The target is an EthD family reductase from Bacteroidota.

Target sequence: MIKVTILYPNGEGKTFDMDYYATKHIPMVKRLFGDDMKGATIDKGVAGGAPGAPVPYLAIGTLYFENIAAFQNGMKTYAQEIRADIPKFTNITPVVQISEVVE

Starting nanobody, numbered sequentially along its chain: QVQLQESGGGLEQAGDSLRLSCAASGLTFNNYDDGWFRQAPGKEREFVAYIAWFNGDTYYTNSVKGRFTISRDNAKNTVYLQMNSLKPEDTAVYYCARSSFWPNYYDESWIDYWGQGTQVTVSS

A model of the two together, with the target as the first chain:
Amino acid sequence: MIKVTILYPNGEGKTFDMDYYATKHIPMVKRLFGDDMKGATIDKGVAGGAPGAPVPYLAIGTLYFENIAAFQNGMKTYAQEIRADIPKFTNITPVVQISEVVE
Amino acid sequence: QVQLQESGGGLEQAGDSLRLSCAASGLTFNNYDDGWFRQAPGKEREFVAYIAWFNGDTYYTNSVKGRFTISRDNAKNTVYLQMNSLKPEDTAVYYCARSSFWPNYYDESWIDYWGQGTQVTVSS
């Protein structure tokens, strides 16, 4: 099981439209990948780890795939459509981590 | 048909400057990350520089930080590598690279398109 974590860092002048992300963007990504995507979650940043600290990330998207090939091959096909949609909800460059689910 | 063509390579002296260009053609969309790699004789190809399509954020391998600058002209669909304070160890074939998704810029398996390469030679 592969987990793709998409983090949207907080910063000066950074904006994130959660409604579009949750109701338009992620549903589009689910449709494009179809059965290759095993799950998805959407998280809104609430707080950082220290008192009074700004949240490190405004939003976090998490996508699950059976294996890295399912994700890599899908991105070679769909990345242009997915990337073209990003400016519609944010001006943040996402940080992406691909992880193996251990537990 | 996507094609990447490097230009601007050549023979330089240590301490000189050189600018490489990478022109892209055959693309309908411009949502690509861009980068430069280099391969010295007898060595593996290595990452040099990266520029993000979204906001132009840049990253460099440590040996070129402060000397090399990657930039992009979206109107011309062209990526540049400005190489200042050249050293003999910068001698290599330089390749431009382009990808729709490049989560680990050290991992070449994510690269969608490669240029043909341009030779840069720096003598002491």
């Amino acid at each position: 099981m592969i987990k793709v974590t998409i983090l949207y860092p907080n910063g000066e002048g950074k904006t994130f439209d959660m409604d579009y992300y949750a109701t338009k963007h992620i549903p589009m990504v689910k449709r494009l990948f179809g059965d290759d995507m095993k799950g998805a979650t959407i998280d809104k940043g609430v707080a950082g780890g220290a008192p009074g600290a700004p949240v490190p990330y405004l939003a976090i998207g998490t996508l699950y795939f059976e294996n890295i090939a399912a994700f890599q091959n899908g991105m070679k096909t769909y990345a242009q459509e997915i990337r073209a949609d990003i400016p519609k909800f944010t001006n943040i460059t996402p940080v992406v981590q691909i992880s193996e689910v251990v537990e | 048909q996507v094609q990447l063509q490097e230009s601007g390579g050549g023979l330089e002296q240590a301490g000189d400057s050189l600018r490489l260009s990478c022109a892209a053609s055959g693309l309908t969309f411009n949502n690509y990350d861009d980068g430069w790699f280099r391969q010295a004789p007898g060595k593996e190809r290595e990452f040099v520089a990266y520029i993000a399509w979204f906001n132009g954020d840049t990253y460099y391998t440590n040996s070129v930080k402060g000397r090399f600058t990657i930039s992009r002209d979206n109107a011309k669909n062209t990526v540049y590598l400005q190489m200042n304070s050249l050293k003999p160890e910068d001698t290599a074939v330089y390749y431009c690279a382009r990808s729709s998704f490049w989560p680990n810029y050290y991992d070449e398996s994510w690269i969608d398109y490669w240029g043909q390469g341009t030779q840069v030679t720096v003598s002491s």

All structures and binding effects described here are computed, not measured.

Problem: Is N55G expected to enhance or reduce affinity?

Solution: It is expected to enhance it, and the swap is kept. In the binder's CDR2, N55 hydrogen-bonds to target T93, which glycine only grazes, and neighbouring F54 also loses contact with target I86. These losses do not explain the gain, though glycine's flexibility may suit the loop.

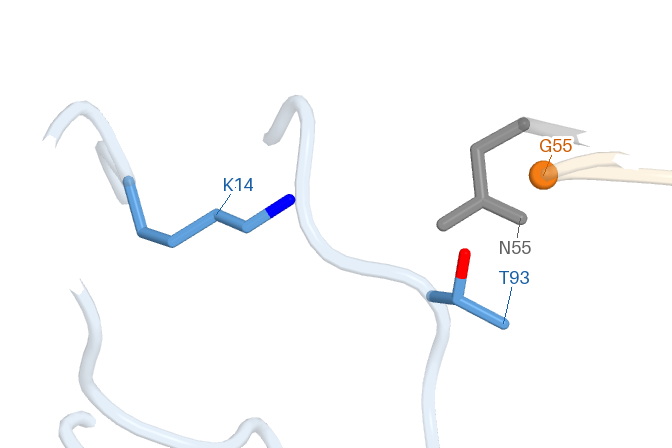
N55G beside target K14 and T93, with the old side chain in gray, the new one in orange and target residues in blue. Each close-up shows one of several predicted models, with close polar atoms joined by dashes; the description keeps to bonds found in a majority of the models.

Problem: If we swap in Y32P/D57E/P103G/D112T, does the binder hold on any differently?

Solution: Yes, its predicted hold is far weaker than that of the best design so far, and it has no reliable placement. Beforehand, binder Y32, P103 and D112 meet target Q80, I98 and K76 respectively, while D57 brushes target T93. Losing the salt bridge from D112 is one possible cause among several.

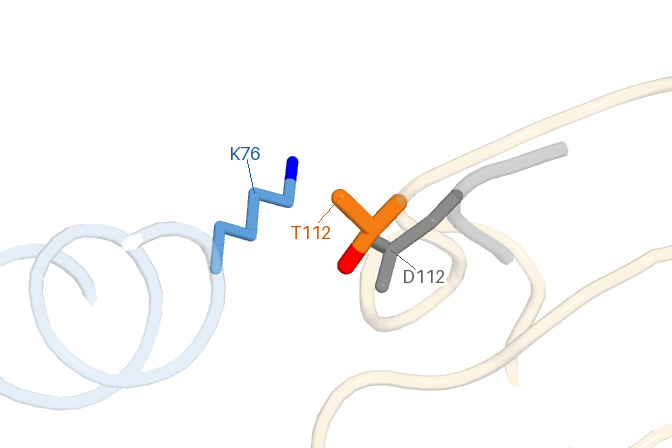
D112T beside target K76.

Problem: Does W53E/S100D/F101H/S109K favour or disfavour binding?

Solution: It is predicted to disfavour binding strongly, leaving no dependable pose. Binder W53 lies against target R83 and I86, and F101 against the target's hydrophobic F71, M75, V96 and I98. More polar replacements probably suit these surfaces poorly, although the two serines, whose backbones bond to the target, change too.

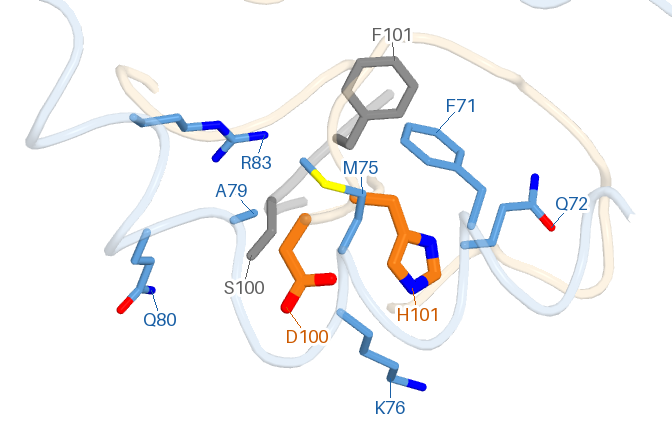
F101H and S100D among target F71, M75, K76 and R83.

Problem: Should N30L/W53I/S99L/S100A raise or lower affinity?

Solution: Computed affinity falls sharply, and the binding geometry becomes uncertain. Binder N30 and S99 only skim the target, while S100 bonds to target R83 through its backbone. Removing the broad W53 ring may matter, but this step does not isolate it.

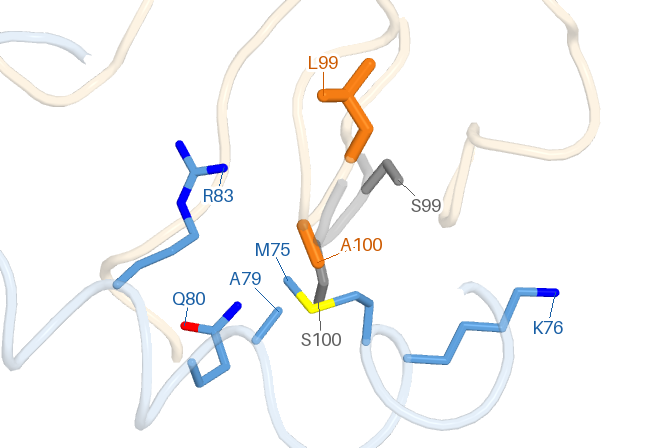
S100A and S99L near target A79, Q80 and R83.

Problem: Does F29D/N30D/S100G/E108A change the binder's grip?

Solution: Not really; the predicted grip is about the same, and the swaps are not adopted. Binder position 29 loses most of its contact with target Q80, and D30 and A108 make no steady contact. G100 preserves the backbone hydrogen bond to target R83, which needs no side chain.

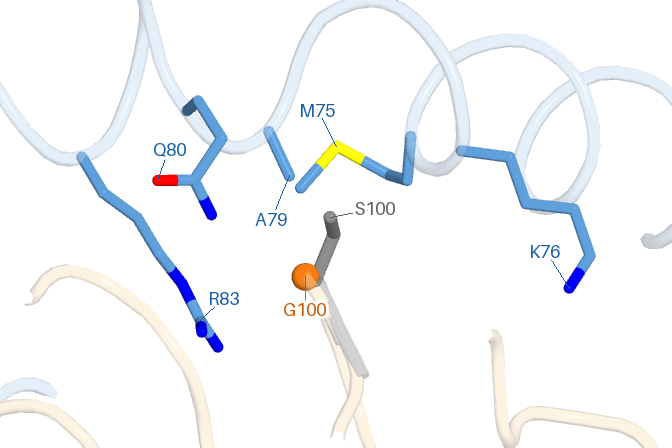
S100G near target K76, Q80 and R83.

Problem: Comment on whether F29Y/A52G favours or disfavours binding.

Solution: It favours predicted binding, and both swaps join N55G in the best design so far. In CDR1, F29 rests against target Q80 alone, whereas tyrosine also reaches E81 and A84. Its hydroxyl may suit this polar stretch of helix. Binder position 52 makes no steady contact before or after, but could contribute through loop shape.

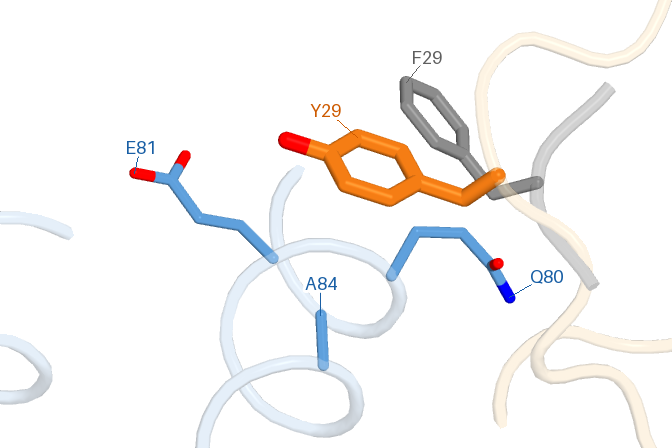
F29Y beside target Q80, E81 and A84.

Problem: Is S99G/S100G/W102M/P103I expected to enhance or reduce affinity?

Solution: It is expected to reduce it. The contacts offer no clear reason: binder G99 still grazes target R83, G100 keeps its backbone bond, I103 meets target I98 as proline does, and position 102 remains without steady contact. Adding two glycines and removing a proline may loosen CDR3.

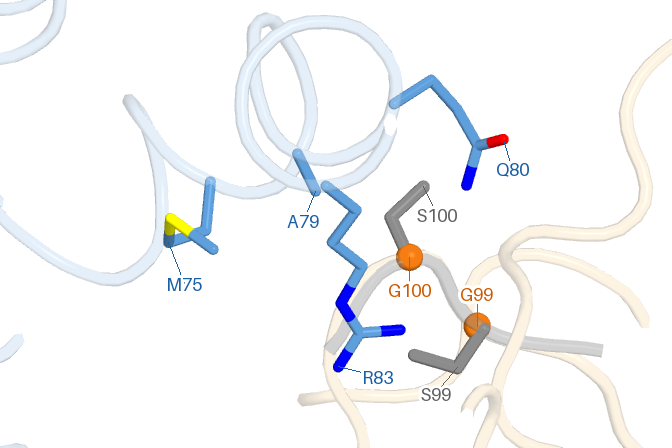
S100G and S99G near target M75, Q80 and R83.

Problem: With F54Y/D57G/F101T/D112G, does the binder hold on any differently?

Solution: Yes, it loses much of its modelled hold and finds no convincing pose. Binder F54 ordinarily sits against target I86, N91, I92 and T93. The step alters that ring while removing both the hydrophobic F101 ring and the charge paired with target K76, so the blame cannot be assigned.

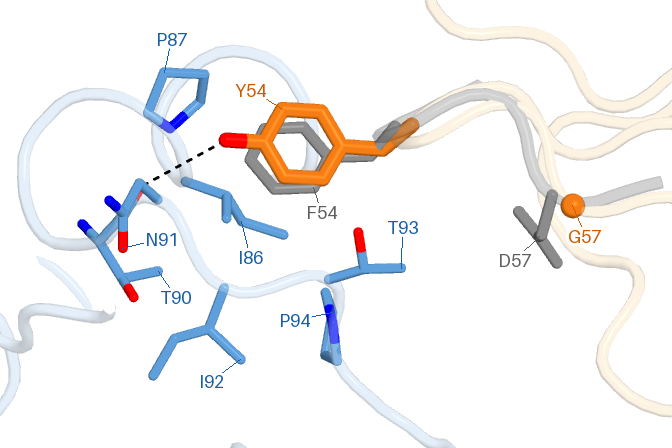
F54Y and D57G near target I86, N91, I92 and T93.

Problem: Does S100R work for or against binding?

Solution: It is predicted to work strongly against it. The arginine keeps the backbone bond to target R83, and also presses against target K76 and bonds to its backbone. However, binder D112 loses its salt bridge to K76, and Y29 loses target A84. In this setting, the added positive charge may disrupt a more valuable pairing.

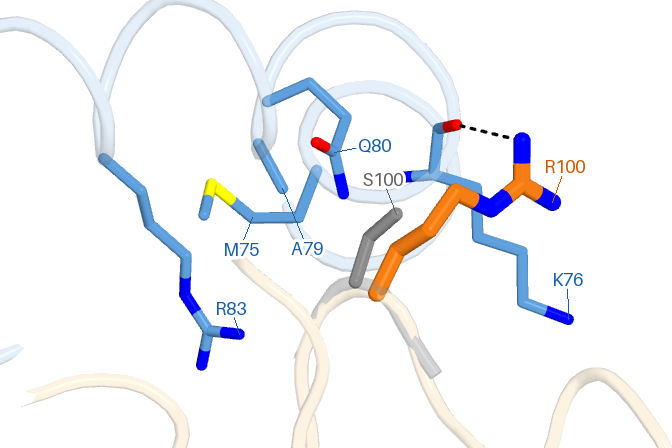
S100R beside target K76, Q80 and R83.

Problem: Should D33W/W53M/F54N/W110T raise or lower affinity?

Solution: Expected affinity is far lower, with no trustworthy pose. The swaps remove the salt bridge from binder D33 to target R83, along with three aromatic side chains. One is W110, which covers target I68, F71, Q72 and I98. Several supports probably fail together.

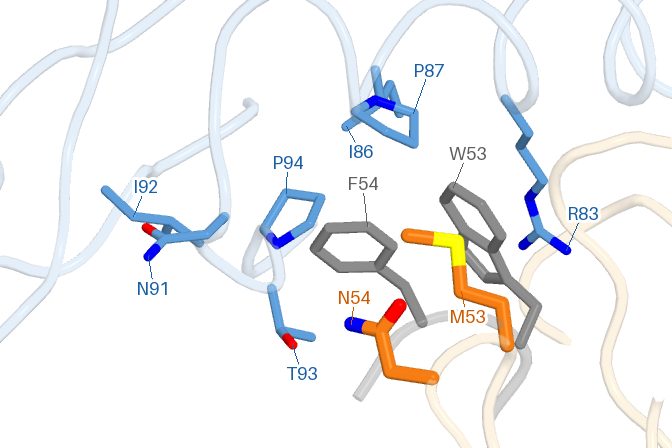
F54N and W53M, laid onto the earlier design's pose, near target R83, I86 and T93.

Problem: If we swap in F54H/S100R, does the grip change?

Solution: Yes, the predicted grip is much weaker, and the binder cannot be placed with confidence. Beforehand, F54 lies against target I86 and the loop around T93, and the S100 backbone bonds to target R83. S100R alone is already costly, so histidine's share is unclear.

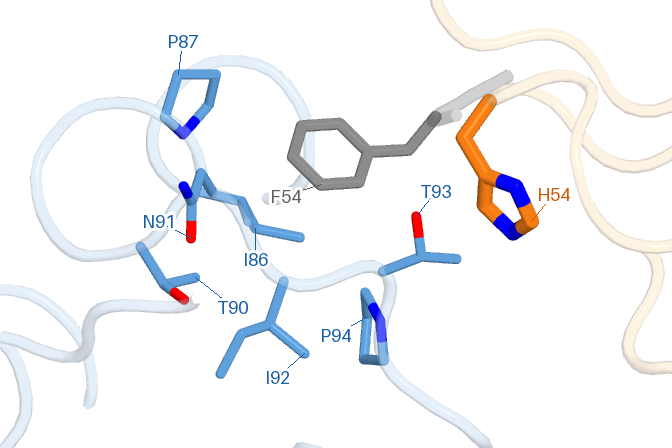
F54H near target I86, I92 and T93.

Problem: Comment on whether F54H alone favours or disfavours binding.

Solution: It disfavours computed binding. Histidine touches and hydrogen-bonds to target T93, but gives up phenylalanine's contacts with I86, N91 and I92. The smaller, more polar ring seems to cover this partly hydrophobic patch less well.

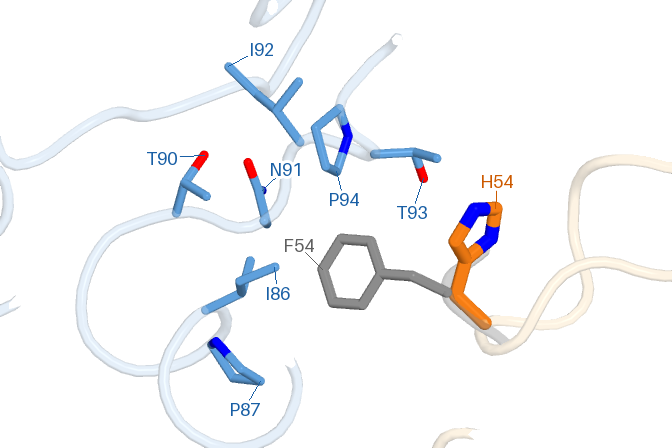
F54H beside target I86, N91, I92 and T93.

Problem: Is Y32S expected to enhance or reduce affinity?

Solution: It is expected to reduce it. Tyrosine leans on target Q80, whereas serine merely brushes R83. Binder Y29 also loses target A84, and N31 loses its backbone bond to Q80, suggesting that the ring helps position the rest of CDR1.

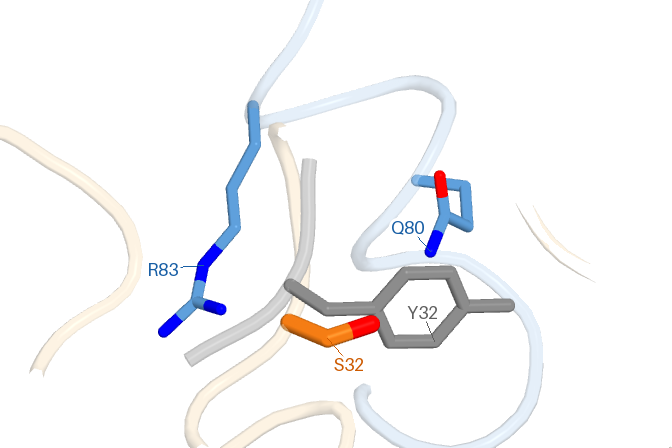
Y32S near target Q80 and R83.

Problem: Does Y32L/S99E/W110Q/D112W alter the binder's hold?

Solution: Yes, the modelled hold is far poorer, with no reliable geometry. The binder gives up the rings that meet target Q80 and the F71 patch, plus the acid paired with target K76. Any of these losses could contribute, as could the new charge at binder position 99.

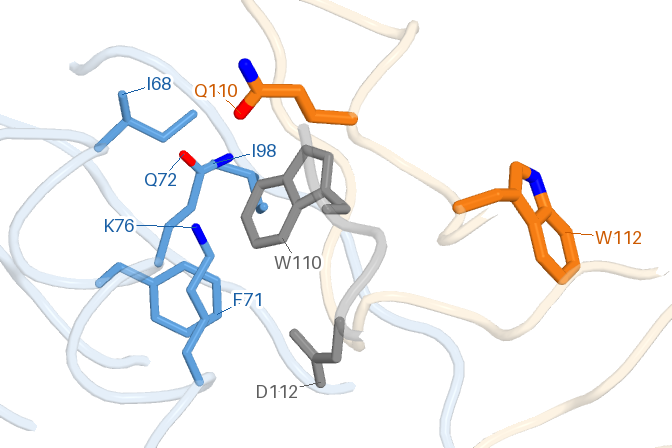
W110Q and D112W near target F71, Q72, K76 and I98.

Problem: Does S100R/I111V favour or disfavour binding?

Solution: It heavily disfavours predicted binding, and the pose is unresolved. Binder I111 has only marginal contact with target K76. Shortening it evidently fails to offset the arginine, which by itself costs the salt bridge to that lysine.

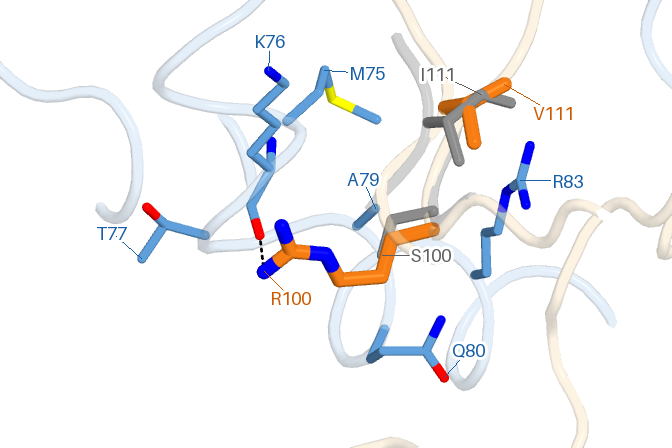
S100R and I111V near target K76, T77 and Q80.

Problem: Should W53D/W110G raise or lower affinity?

Solution: Predicted affinity drops steeply, and no credible pose emerges. Binder W53 covers target R83 and I86, while W110 covers the patch around target F71. Neither aspartate nor glycine offers a comparable surface, so lost packing is a likely cause, though the two effects cannot be separated.

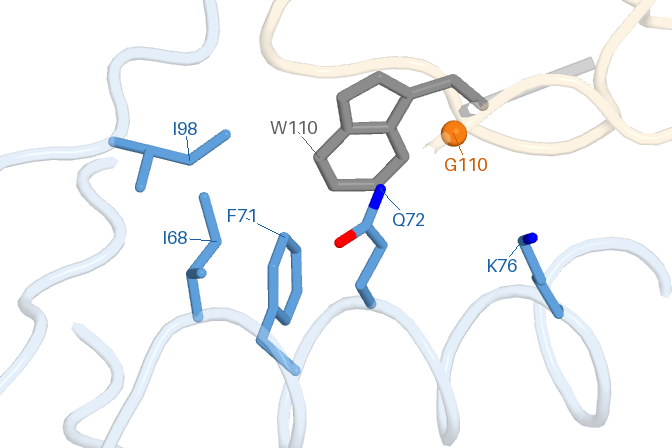
W110G near target I68, F71, Q72 and I98.

Problem: With N31L/D33F/D57S/S99D, does the binder hold on any differently?

Solution: Yes, it is computed to hold far less well, with no settled placement. Binder N31 makes backbone bonds to target Q80 and R83, and D33 pairs with the charge of R83. Phenylalanine cannot replace that salt bridge, which may matter more than the light contacts at binder positions 57 and 99.

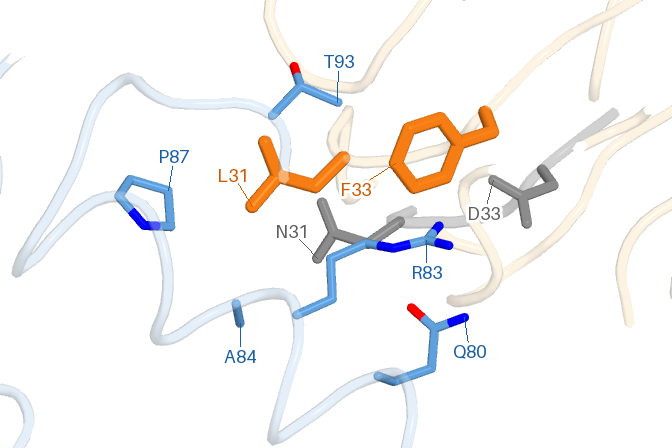
N31L and D33F near target Q80, R83 and A84.

Problem: Comment on whether F54H/S100R/Y106E/Y113W favours or disfavours binding.

Solution: It favours predicted binding, and all four swaps are kept. Of the contacts F54 makes, H54 retains only target T93. R100 lies along target K76 and Q80, with backbone bonds to Q80 and R83. Its charge is close to that of K76, yet the D112 salt bridge survives. Binder N31 gains packing against Q80, F101 trades target V96 for Q72, and P103 leaves target I98.

Since F54H/S100R fares far worse by itself, the reversal depends on Y106E, Y113W or both. Neither position touches the target steadily, so direct contacts do not explain it; they may reshape CDR3.

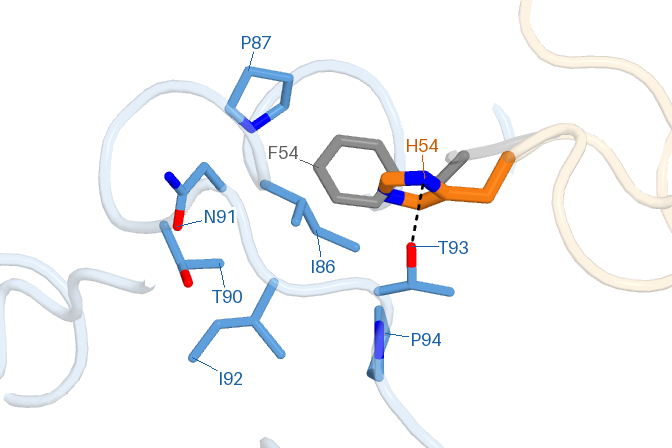
F54H near target I86, I92, T93 and P94.

Problem: Is Y29F/N31Y expected to enhance or reduce affinity?

Solution: It is expected to reduce it greatly. Binder position 29 loses its contacts with target Q80 and A84. Y31 reaches A84 and makes backbone bonds, but lacks asparagine's side-chain bond to the Q80 backbone, and binder R100 stops resting on Q80. A poorer fit around that glutamine may be responsible, through either swap.

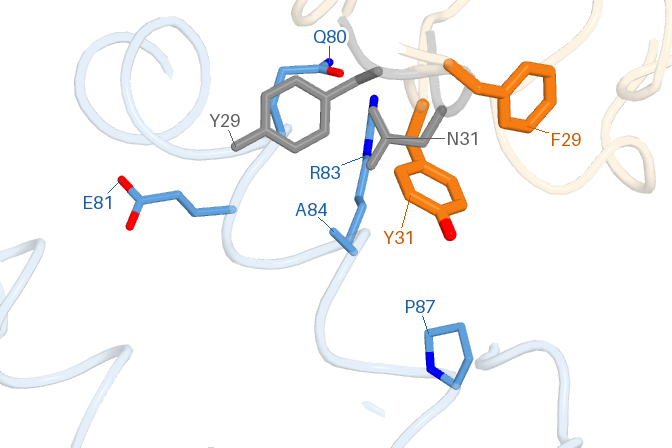
N31Y and Y29F near target Q80, R83 and A84.

The best design overall carries F29Y/A52G/F54H/N55G/S100R/Y106E/Y113W. It is predicted to bind far better than the starting nanobody, with moderate confidence in the modelled interface.

Final sequence: QVQLQESGGGLEQAGDSLRLSCAASGLTYNNYDDGWFRQAPGKEREFVAYIGWHGGDTYYTNSVKGRFTISRDNAKNTVYLQMNSLKPEDTAVYYCARSRFWPNYEDESWIDWWGQGTQVTVSS

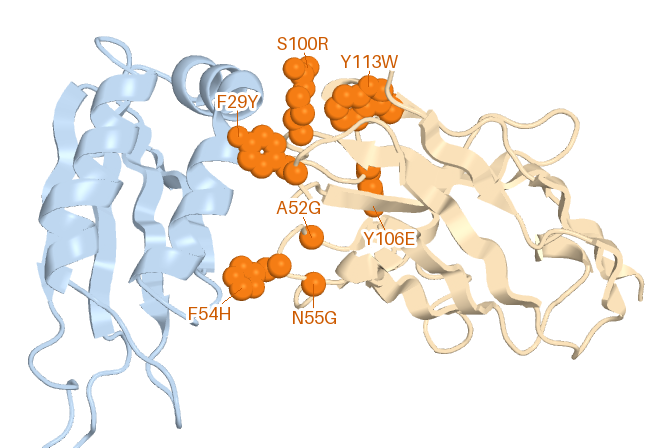
The final complex, with the target in pale blue, the binder in pale orange and side chains that differ from the start as orange spheres.

The predictions favour a binder that pairs acids with the target's positive charges: D33 with target R83, and D112 with target K76. They also favour large aromatics, with W53 against target R83 and I86, F101 against target F71 and M75, and W110 against target Q72 and K76. Every step that replaces one of these five fares far worse, although none changes alone.

Around target Q80, the preferred binder residues are tyrosines at 29 and 32 and a hydrogen-bonding asparagine at 31. In CDR2, glycine is favoured at 55. The predictions argue against stripping out the interface rings or salt bridges, and against introducing H54 or R100 alone: those two appear in an improved design only together, alongside E106 and W113.